A tyrosine stands on a strand of this PqqD family protein from Deinococcus, between a methionine and a serine whose backbones are open to pairing with another chain. Beside it, a helix presents leucines flanked by charged side chains. Strand and helix together form the site addressed here by a nanobody, a single antibody variable domain. The structures and outcomes that follow are computed, so every change in binding is predicted rather than measured.

The target, which may be one domain of the full protein: MTLKDSWEAHPDVLVTDLGDELVLLDPRRGEMYSVTGAGSAAWRALPGDLAHLTGAVTAAYDVDAARAGEDLRTLLAELEARGLVWNCQTG

The starting nanobody: QVQLVESGGGLVQAGGSLRLSCAASGISVSDHTMAWYRQDPGKQRALVARITIGGIINYDDSVKGRFTISRDNAKNTVHLQMNSLKPEDTAVYYCNAADEKLGLSYWGQGTQVTVSS

Co-folded model of the target and the binder:
């Protein structure tokens, strides 16, 4: 059995696109966040697995792919802990 | 759970002073670039002051010499000392904590500063 690791934005998160910054509002908790740089490129590429999101970051920024993947894994964990994304398993 | 709680806003006469505080929990201010932003009605938030992890400080030109940002790692707080306040400083002020490695930042709920003439 293969678990498909696909991340997606939580449907209740409201996004305001300011170009070089994405403002994320979680109305469930009244909390506001921003993602910029590599984080914004990753968010814009949702939904997708880690490889897909890492590819979007390296396509947009001149960064090492292994480093980008590691940083992105950390970012996704932080976003998930805050309820902004979730890991979507498609069977 | 990350929380940033601003305090210290209020009504003050022009020429007066206020000290804004941002109490952080769920993150360490020492590991983040900390900043104060302001928001005028109908406008996007604009940077007022920023202090990086390395202690580099930047101010908007309109507040340079009047406002001072500082970080207290032991109390996990950031402050904005606002001196020589002008009516145009009237705005909602927000604390922001940015993880620059991840490109993720957190916002407080804001504190109102009102400067009367």
């Amino acid at each position: 059995m293969t678990l498909k690791d696909s991340w997606e934005a939580h449907p209740d998160v409201l996004v305001t696109d300011l170009g070089d910054e994405l403002v994320l509002l979680d109305p469930r908790r009244g909390e506001m966040y921003s993602v910029t740089g590599a984080g914004s490129a990753a968010w814009r590429a949702l939904p997708g697995d880690l490889a897909h999101l890492t590819g979007a970051v390296t396509a947009a920024y001149d960064v090492d792919a292994a480093r980008a993947g590691e940083d992105l894994r950390t970012l996704l964990a932080e976003l998930e802990a805050r309820g902004l994304v979730w890991n979507c398993q498609t069977g | 759970q990350v929380q940033l709680v601003e305090s210290g806003g209020g009504l003050v006469q022009a020429g007066g002073s206020l000290r804004l505080s941002c109490a952080a929990s769920g993150i360490s201010v020492s590991d983040h670039t900390m900043a104060w932003y302001r928001q005028d009605p109908g406008k996007q938030r604009a940077l007022v002051a920023r202090i990086t992890i390395g202690g580099i400080i930047n101010y908007d030109d309109s507040v340079k010499g009047r406002f001072t940002i500082s970080r207290d790692n032991a109390k996990n707080t950031v402050h904005l000392q606002m001196n020589s306040l002008k009516p145009e400083d009237t705005a909602v002020y927000y604390c922001n904590a940015a993880d620059e490695k991840l490109g993720l930042s957190y916002w407080g709920q804001g504190t109102q500063v009102t400067v009367s003439s």

Residues are numbered sequentially along each chain, not by an antibody convention. In the starting model, the binder's CDR3 loop and the framework just after it lie along the target strand, with backbone hydrogen bonds from Gly103 to Thr36, Ser105 to Ser34, and Trp107 to Met32. The binder's Tyr106 and Trp107 rest against the target's tyrosine, Tyr33, while its Lys101, Leu102 and Leu104 face the helix. Each design is made from the best one so far, the incumbent, and compared with it.

The first design carries L102Y. The binder's Leu102 lies against Thr74 and Leu75 on the target helix. The calculation strongly disfavors the edit, and the starting sequence remains the incumbent. No reliable placement of the binder emerges, so the tyrosine's contacts cannot be read. Its long, rigid ring may be unable to settle where the branched leucine does.

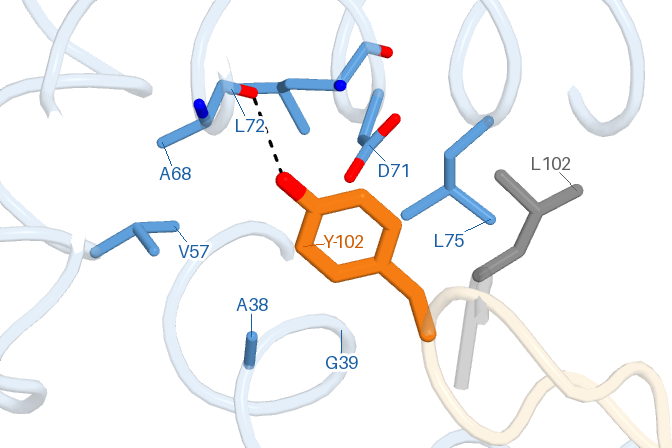
The L102Y edit near target residues Asp71, Leu72 and Leu75, with the old side chain in gray, the new one in orange and the target in blue. These views use one predicted model apiece and draw its polar contacts as dashes; the discussion ignores those that don't recur across predictions.

L104Y makes the same exchange two residues along, where the binder's leucine touches the target's Leu75 and Leu79. This design comes out far behind in the prediction and is set aside. Again the model gives no trustworthy pose. The surroundings are largely nonpolar, so either the ring or its hydroxyl could be at fault, and this design alone cannot distinguish them.

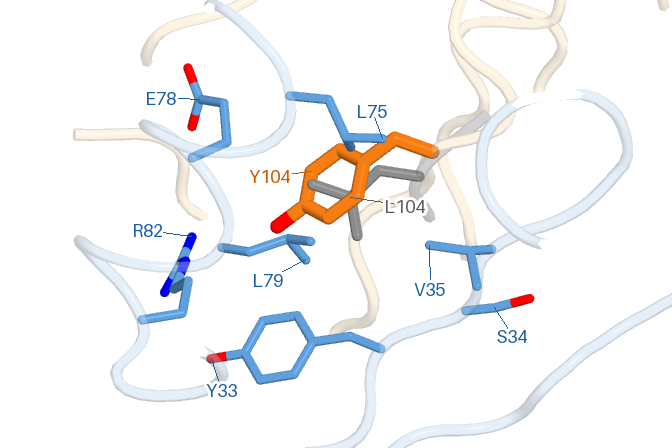
L104Y shown with the target's Tyr33, Val35, Leu75 and Leu79.

The next design combines T52D and K101R. The binder's Thr52, in CDR2, has no lasting contact with the target. Lys101 lies against the target's Asp71 and forms a salt bridge with it, close to the like charge of Arg67. The pair is favored by the calculation, and this design becomes the incumbent. Asp52 stays clear of the target, and Arg101 has the same partners as the lysine had. A guanidinium group spreads its charge and can engage both oxygens of a carboxylate, which might suit Asp71, but the contacts show no difference and the gain cannot be assigned to either edit.

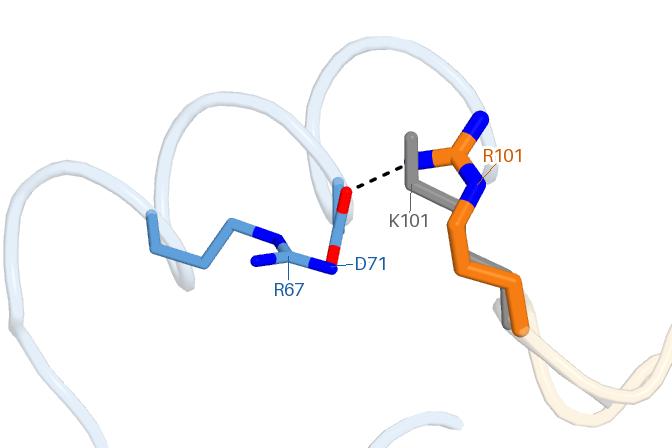
K101R beside the target's Arg67 and Asp71.

With L104F, attention returns to the binder leucine that rests on Leu75 and Leu79. The design comes out ahead in the prediction, and phenylalanine is carried forward. Its ring keeps those contacts and extends to the target's Tyr33, Val35, Glu78 and Leu84, spanning the space between strand and helix. It seems to fill a hydrophobic pocket that leucine occupies only in part. Since a ring evidently fits, the hydroxyl becomes the likelier cause of tyrosine's result.

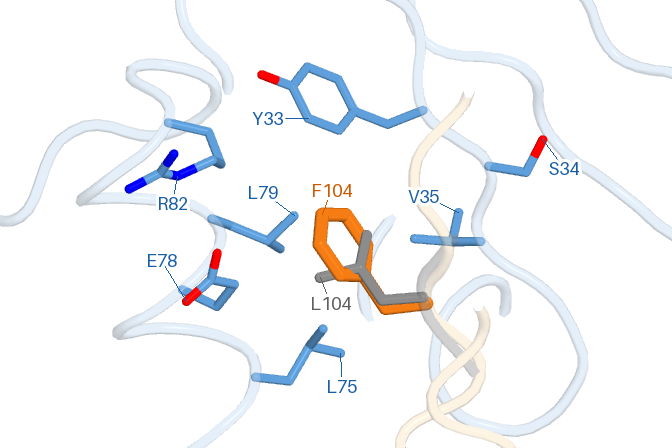
L104F among the target's Tyr33, Val35, Leu75, Glu78 and Leu79.

F104W and Y106E come together. In the incumbent, Phe104 occupies the pocket just described, while Tyr106 lies against Tyr33 and now also makes a hydrogen bond to the target's Glu78. The calculation disfavors this combination, and neither edit is kept. Trp104 retains most of the pocket contacts, exchanging Glu78 for Arg82. Glu106 still touches Tyr33 and forms a salt bridge with Arg82, but the hydrogen bond to Glu78 is gone. The indole may be too broad, or an exposed salt bridge may be poor compensation for the tyrosine; the two possibilities are not separated.

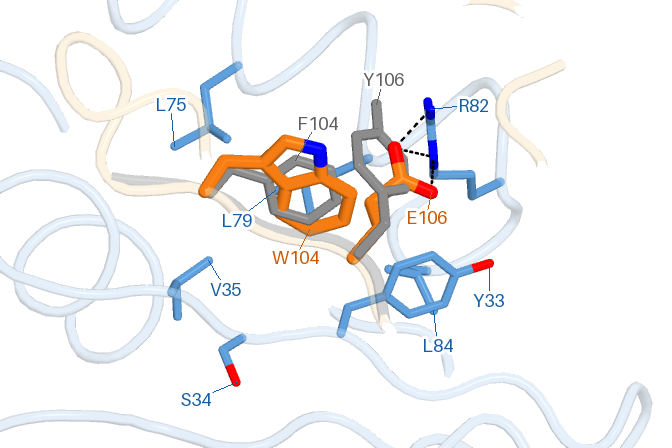
F104W and Y106E with the target's Tyr33, Val35, Leu79, Arg82 and Leu84.

D99N turns an acid into an amide in CDR3, at a position that has no steady partner on the target. The prediction puts this design ahead, making it the new incumbent. Asn99 also stays out of contact, so the interface offers no direct explanation. Removing a negative charge could ease the approach to a helix bearing Asp71 and Glu78, or could alter the loop's preferred shape, but both ideas are conjecture.

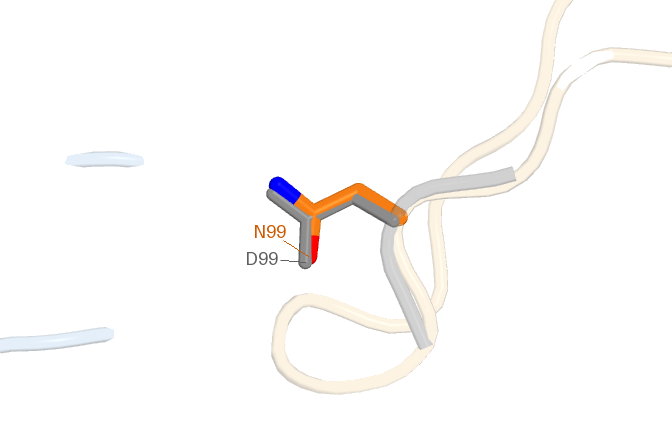
D99N, with no target residue near enough to be drawn.

Another design places tryptophan at two positions, through R101W and G103W. Arg101 supplies the salt bridge to Asp71, and Gly103 meets the target through its backbone hydrogen bond with Thr36. The design falls far behind in the prediction and is dropped. Trp101 finds no steady contact. Trp103 keeps the backbone bond and presses against the target's Ala38, Gly39, Asp71 and Leu72, while the binder's Leu102 loses a contact it has with Asp71 in the incumbent. The missing charge pair and a loop displaced by bulk could both contribute.

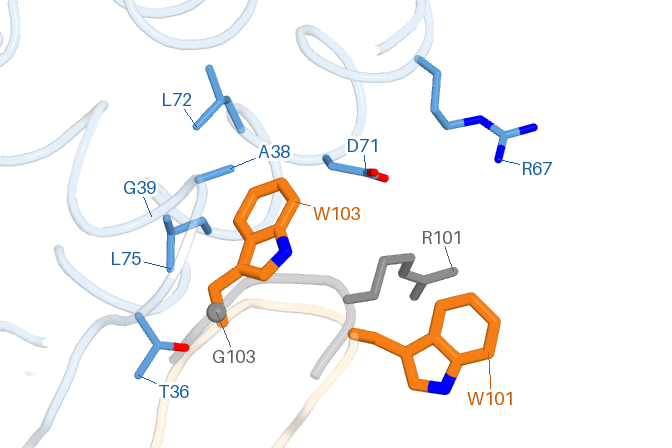
G103W and R101W near the target's Thr36, Ala38, Gly39, Arg67 and Asp71.

R101N and L102Q put neutral amides in place of the arginine paired with Asp71 and the leucine lying across Asp71, Thr74 and Leu75. The calculation disfavors the pair by a wide margin, leaving the incumbent in place. Asn101 no longer engages the target, and Gln102 touches only Thr74. The loop appears to give up both an ionic and a hydrophobic hold on the helix, although the share of each in the loss is unknown.

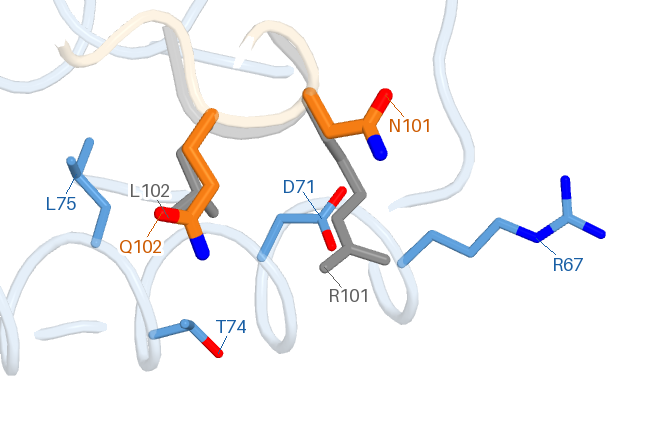
L102Q and R101N opposite the target's Arg67, Asp71, Thr74 and Leu75.

G103L, made alone, adds a side chain to the binder glycine whose backbone bonds to Thr36. This design is strongly disfavored by the calculation and is not retained. The backbone bond survives, and Leu103 touches the target's Thr36, Gly37 and Ala38, but both Arg101 and Leu102 lose their packing against Asp71. The new side chain probably acts as a wedge, making contacts of its own while shifting its neighbors on the helix.

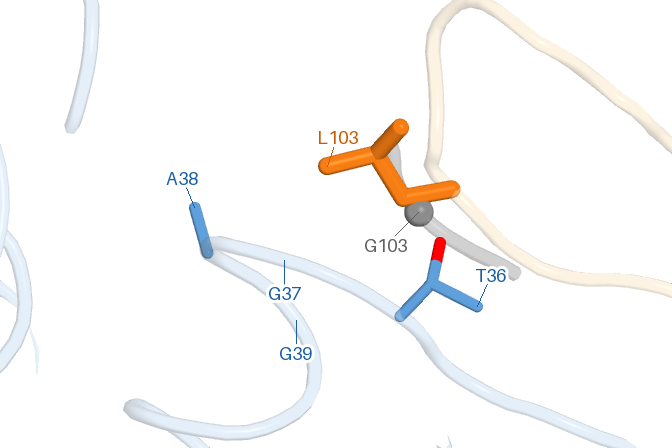
G103L alongside the target's Thr36, Gly37, Ala38 and Gly39.

F104L restores the original residue in place of the phenylalanine that reaches from Tyr33 and Val35 across to the helix. The reversion comes out behind in the prediction, so Phe104 stays. Leucine again touches only Leu75 and Leu79. This supports the inference that fuller occupation of the pocket matters, and shows that the predicted preference persists with Asn99 present.

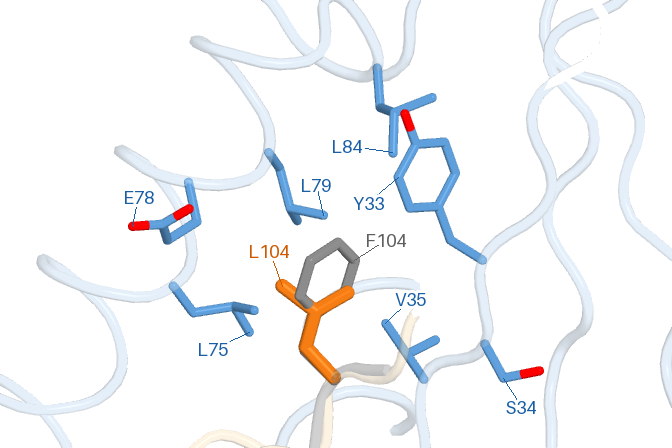
F104L with the target's Tyr33, Val35, Leu75, Leu79 and Leu84.

S28T and H32L alter the binder's CDR1, where neither Ser28 nor His32 has a persistent contact with the target. The prediction is essentially unchanged, and the incumbent is kept. Neither new residue engages the target. The contact between Phe104 and the target's Val35 drops out, without an evident cost. A neutral result is consistent with this loop lying outside the interface.

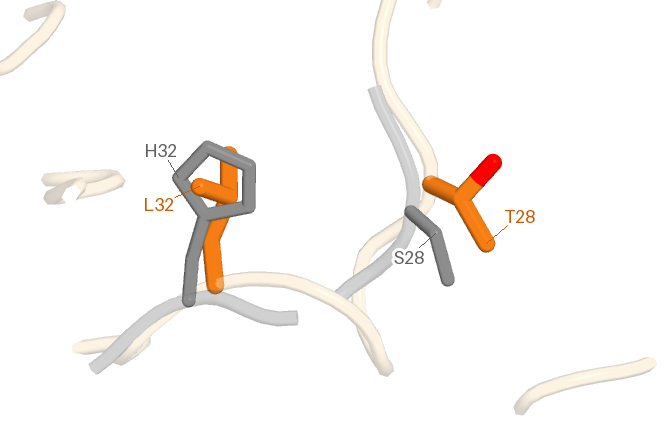
S28T and H32L, with no target residue close enough to appear.

S105D changes the binder serine whose backbone pairs with the target's Ser34. The calculation places the design far behind, and serine remains. The complex can no longer be modelled with confidence. Aspartate has the same backbone atoms, but it is a poor strand former and its charge is costly to shield from water. Either property could upset the close pairing of the two chains.

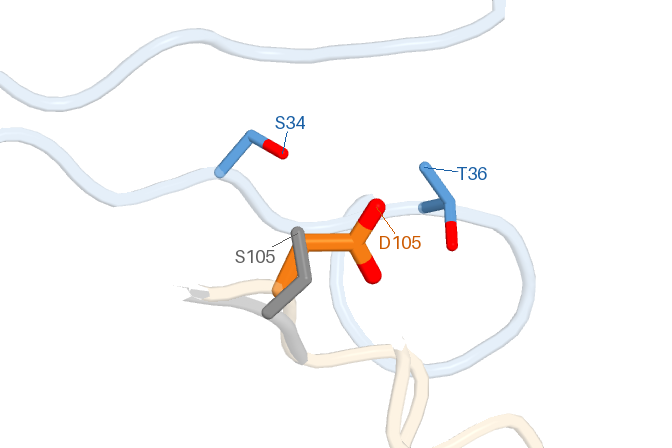
S105D next to the target's Ser34 and Thr36.

F104Y adds just a hydroxyl to the binder ring that sits among Tyr33, Val35, Leu75, Glu78, Leu79 and Leu84. It is heavily disfavored by the calculation and goes no further. As with the earlier tyrosine here, no dependable pose is found. This comparison isolates the hydroxyl, which probably points into a nonpolar part of the pocket that lacks room for it or a hydrogen-bond partner to replace water.

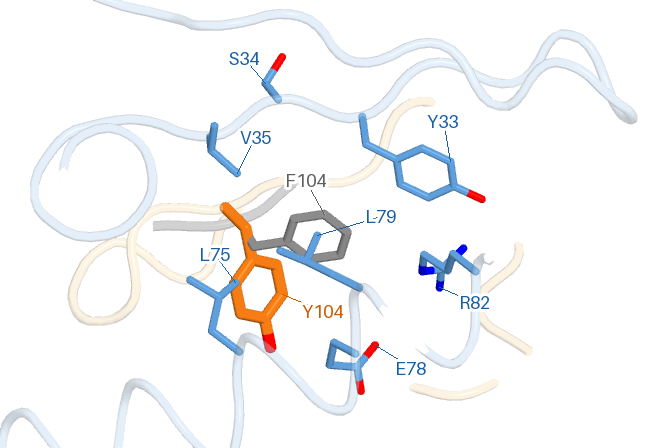
F104Y shown against the target's Tyr33, Val35, Leu75 and Leu79.

A further design joins G103E to F104Y, changing both the glycine bonded to Thr36 and the phenylalanine in the pocket. It trails the incumbent by a large margin in the prediction and is discarded. The binder's position is again uncertain. Tyrosine alone is enough to produce such a result, so little can be learned about the glutamate except that it provides no rescue.

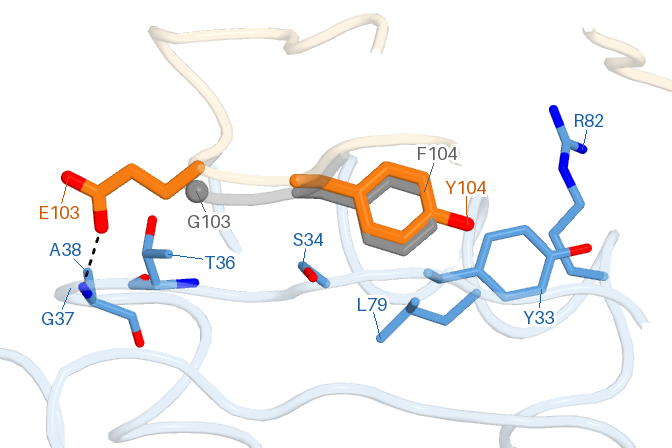
F104Y and G103E near the target's Tyr33, Thr36, Gly37, Ala38 and Leu79.

G103V puts a compact, branched side chain on the residue whose backbone meets Thr36. The calculation strongly disfavors it, and glycine is retained. Val103 keeps the hydrogen bond but adds no packing, while Leu102 trades its contact with Asp71 for one with Glu78. That exchange suggests the loop has shifted along the helix to accommodate the valine.

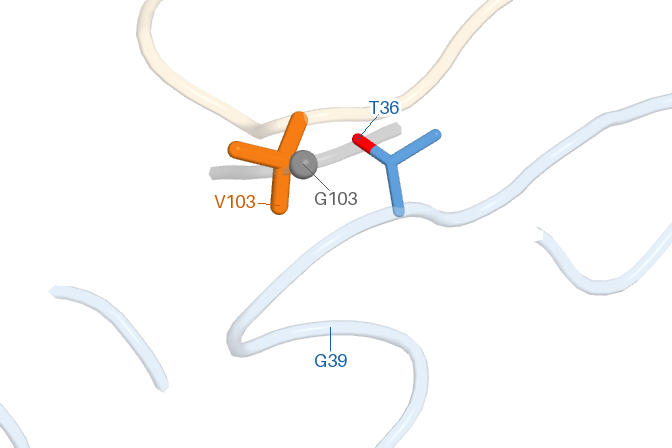
G103V beside the target's Thr36 and Gly39.

G103A adds only a methyl group to the same glycine opposite Thr36. The design comes out behind in the prediction, though by less than the valine or leucine versions, and the incumbent holds. Ala103 preserves the backbone bond and touches Thr36, with no contacts lost elsewhere. A penalty for so small an addition suggests that space is very tight, or that the loop needs a backbone conformation most easily adopted by glycine.

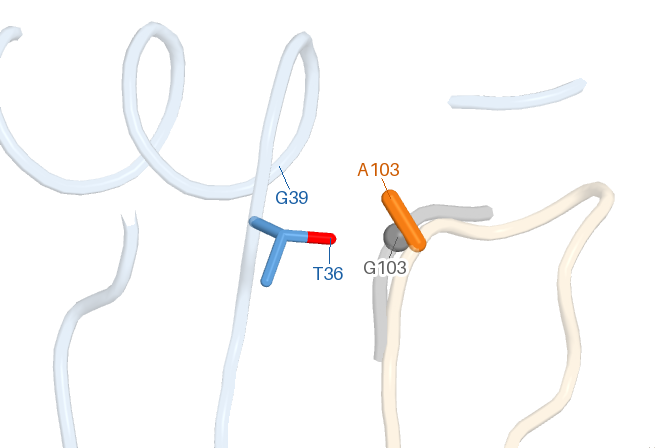
G103A with the target's Thr36 and Gly39.

G103P replaces the flexible glycine, still bonded to Thr36, with a ring that constrains the backbone. The prediction leaves this design far behind, and the edit is not adopted. Pro103 retains a backbone bond with Thr36 and touches the target's Gly39 and Leu75. However, Arg101 and Leu102 both lose their packing on Asp71, and Leu102 picks up Glu78. As with the other bulky replacements, the loop seems to be pushed from its preferred seat.

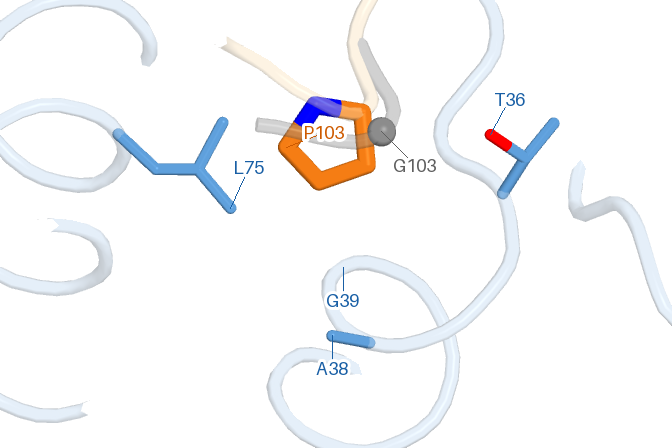
G103P among the target's Thr36, Ala38, Gly39 and Leu75.

The best design overall is therefore the incumbent carrying T52D, D99N, K101R and L104F. It comes out far ahead of the starting nanobody in predicted binding, and its interface is modelled with confidence.

Its sequence: QVQLVESGGGLVQAGGSLRLSCAASGISVSDHTMAWYRQDPGKQRALVARIDIGGIINYDDSVKGRFTISRDNAKNTVHLQMNSLKPEDTAVYYCNAANERLGFSYWGQGTQVTVSS

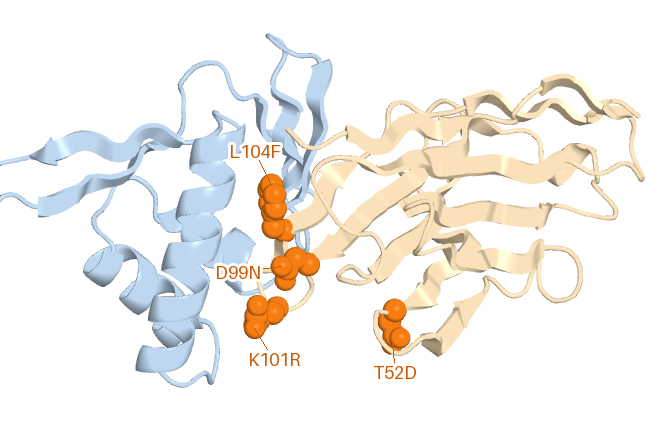
The whole final complex, with the target in pale blue, the binder in pale orange and the side chains that differ from the start as orange spheres.

Against this target, the predictions favor a binder that pairs its backbone with Met32, Ser34 and Thr36 while laying side chains against the neighboring helix. The clearest side-chain gain is at binder position 104, where phenylalanine fills the pocket formed by Tyr33, Val35, Leu75, Leu79 and Leu84. Leucine serves less well and tyrosine very poorly, and tryptophan has no support from its one paired test. Position 103 is best left as glycine, since even a methyl group carries a predicted cost and larger groups appear to disturb the hold on the helix.

On that helix, the favored arrangement has leucine at 102 against Thr74 and Leu75, and a positive side chain at 101 paired with Asp71, although 101 is never varied alone. Along the strand, the best design keeps Ser105, Tyr106 against Tyr33 and Glu78, and Trp107 over Met32 and Tyr33. The framework's Gln1 and Arg45 add contacts with the target's Glu31 and Met32, but their importance, like that of Trp107, is untested. Asparagine is preferred to aspartate at 99, for reasons the contacts do not reveal. The calculations argue most strongly against tyrosine at 102 or 104, aspartate at 105, bulk at 103, and giving up the charge at 101 together with the leucine beside it.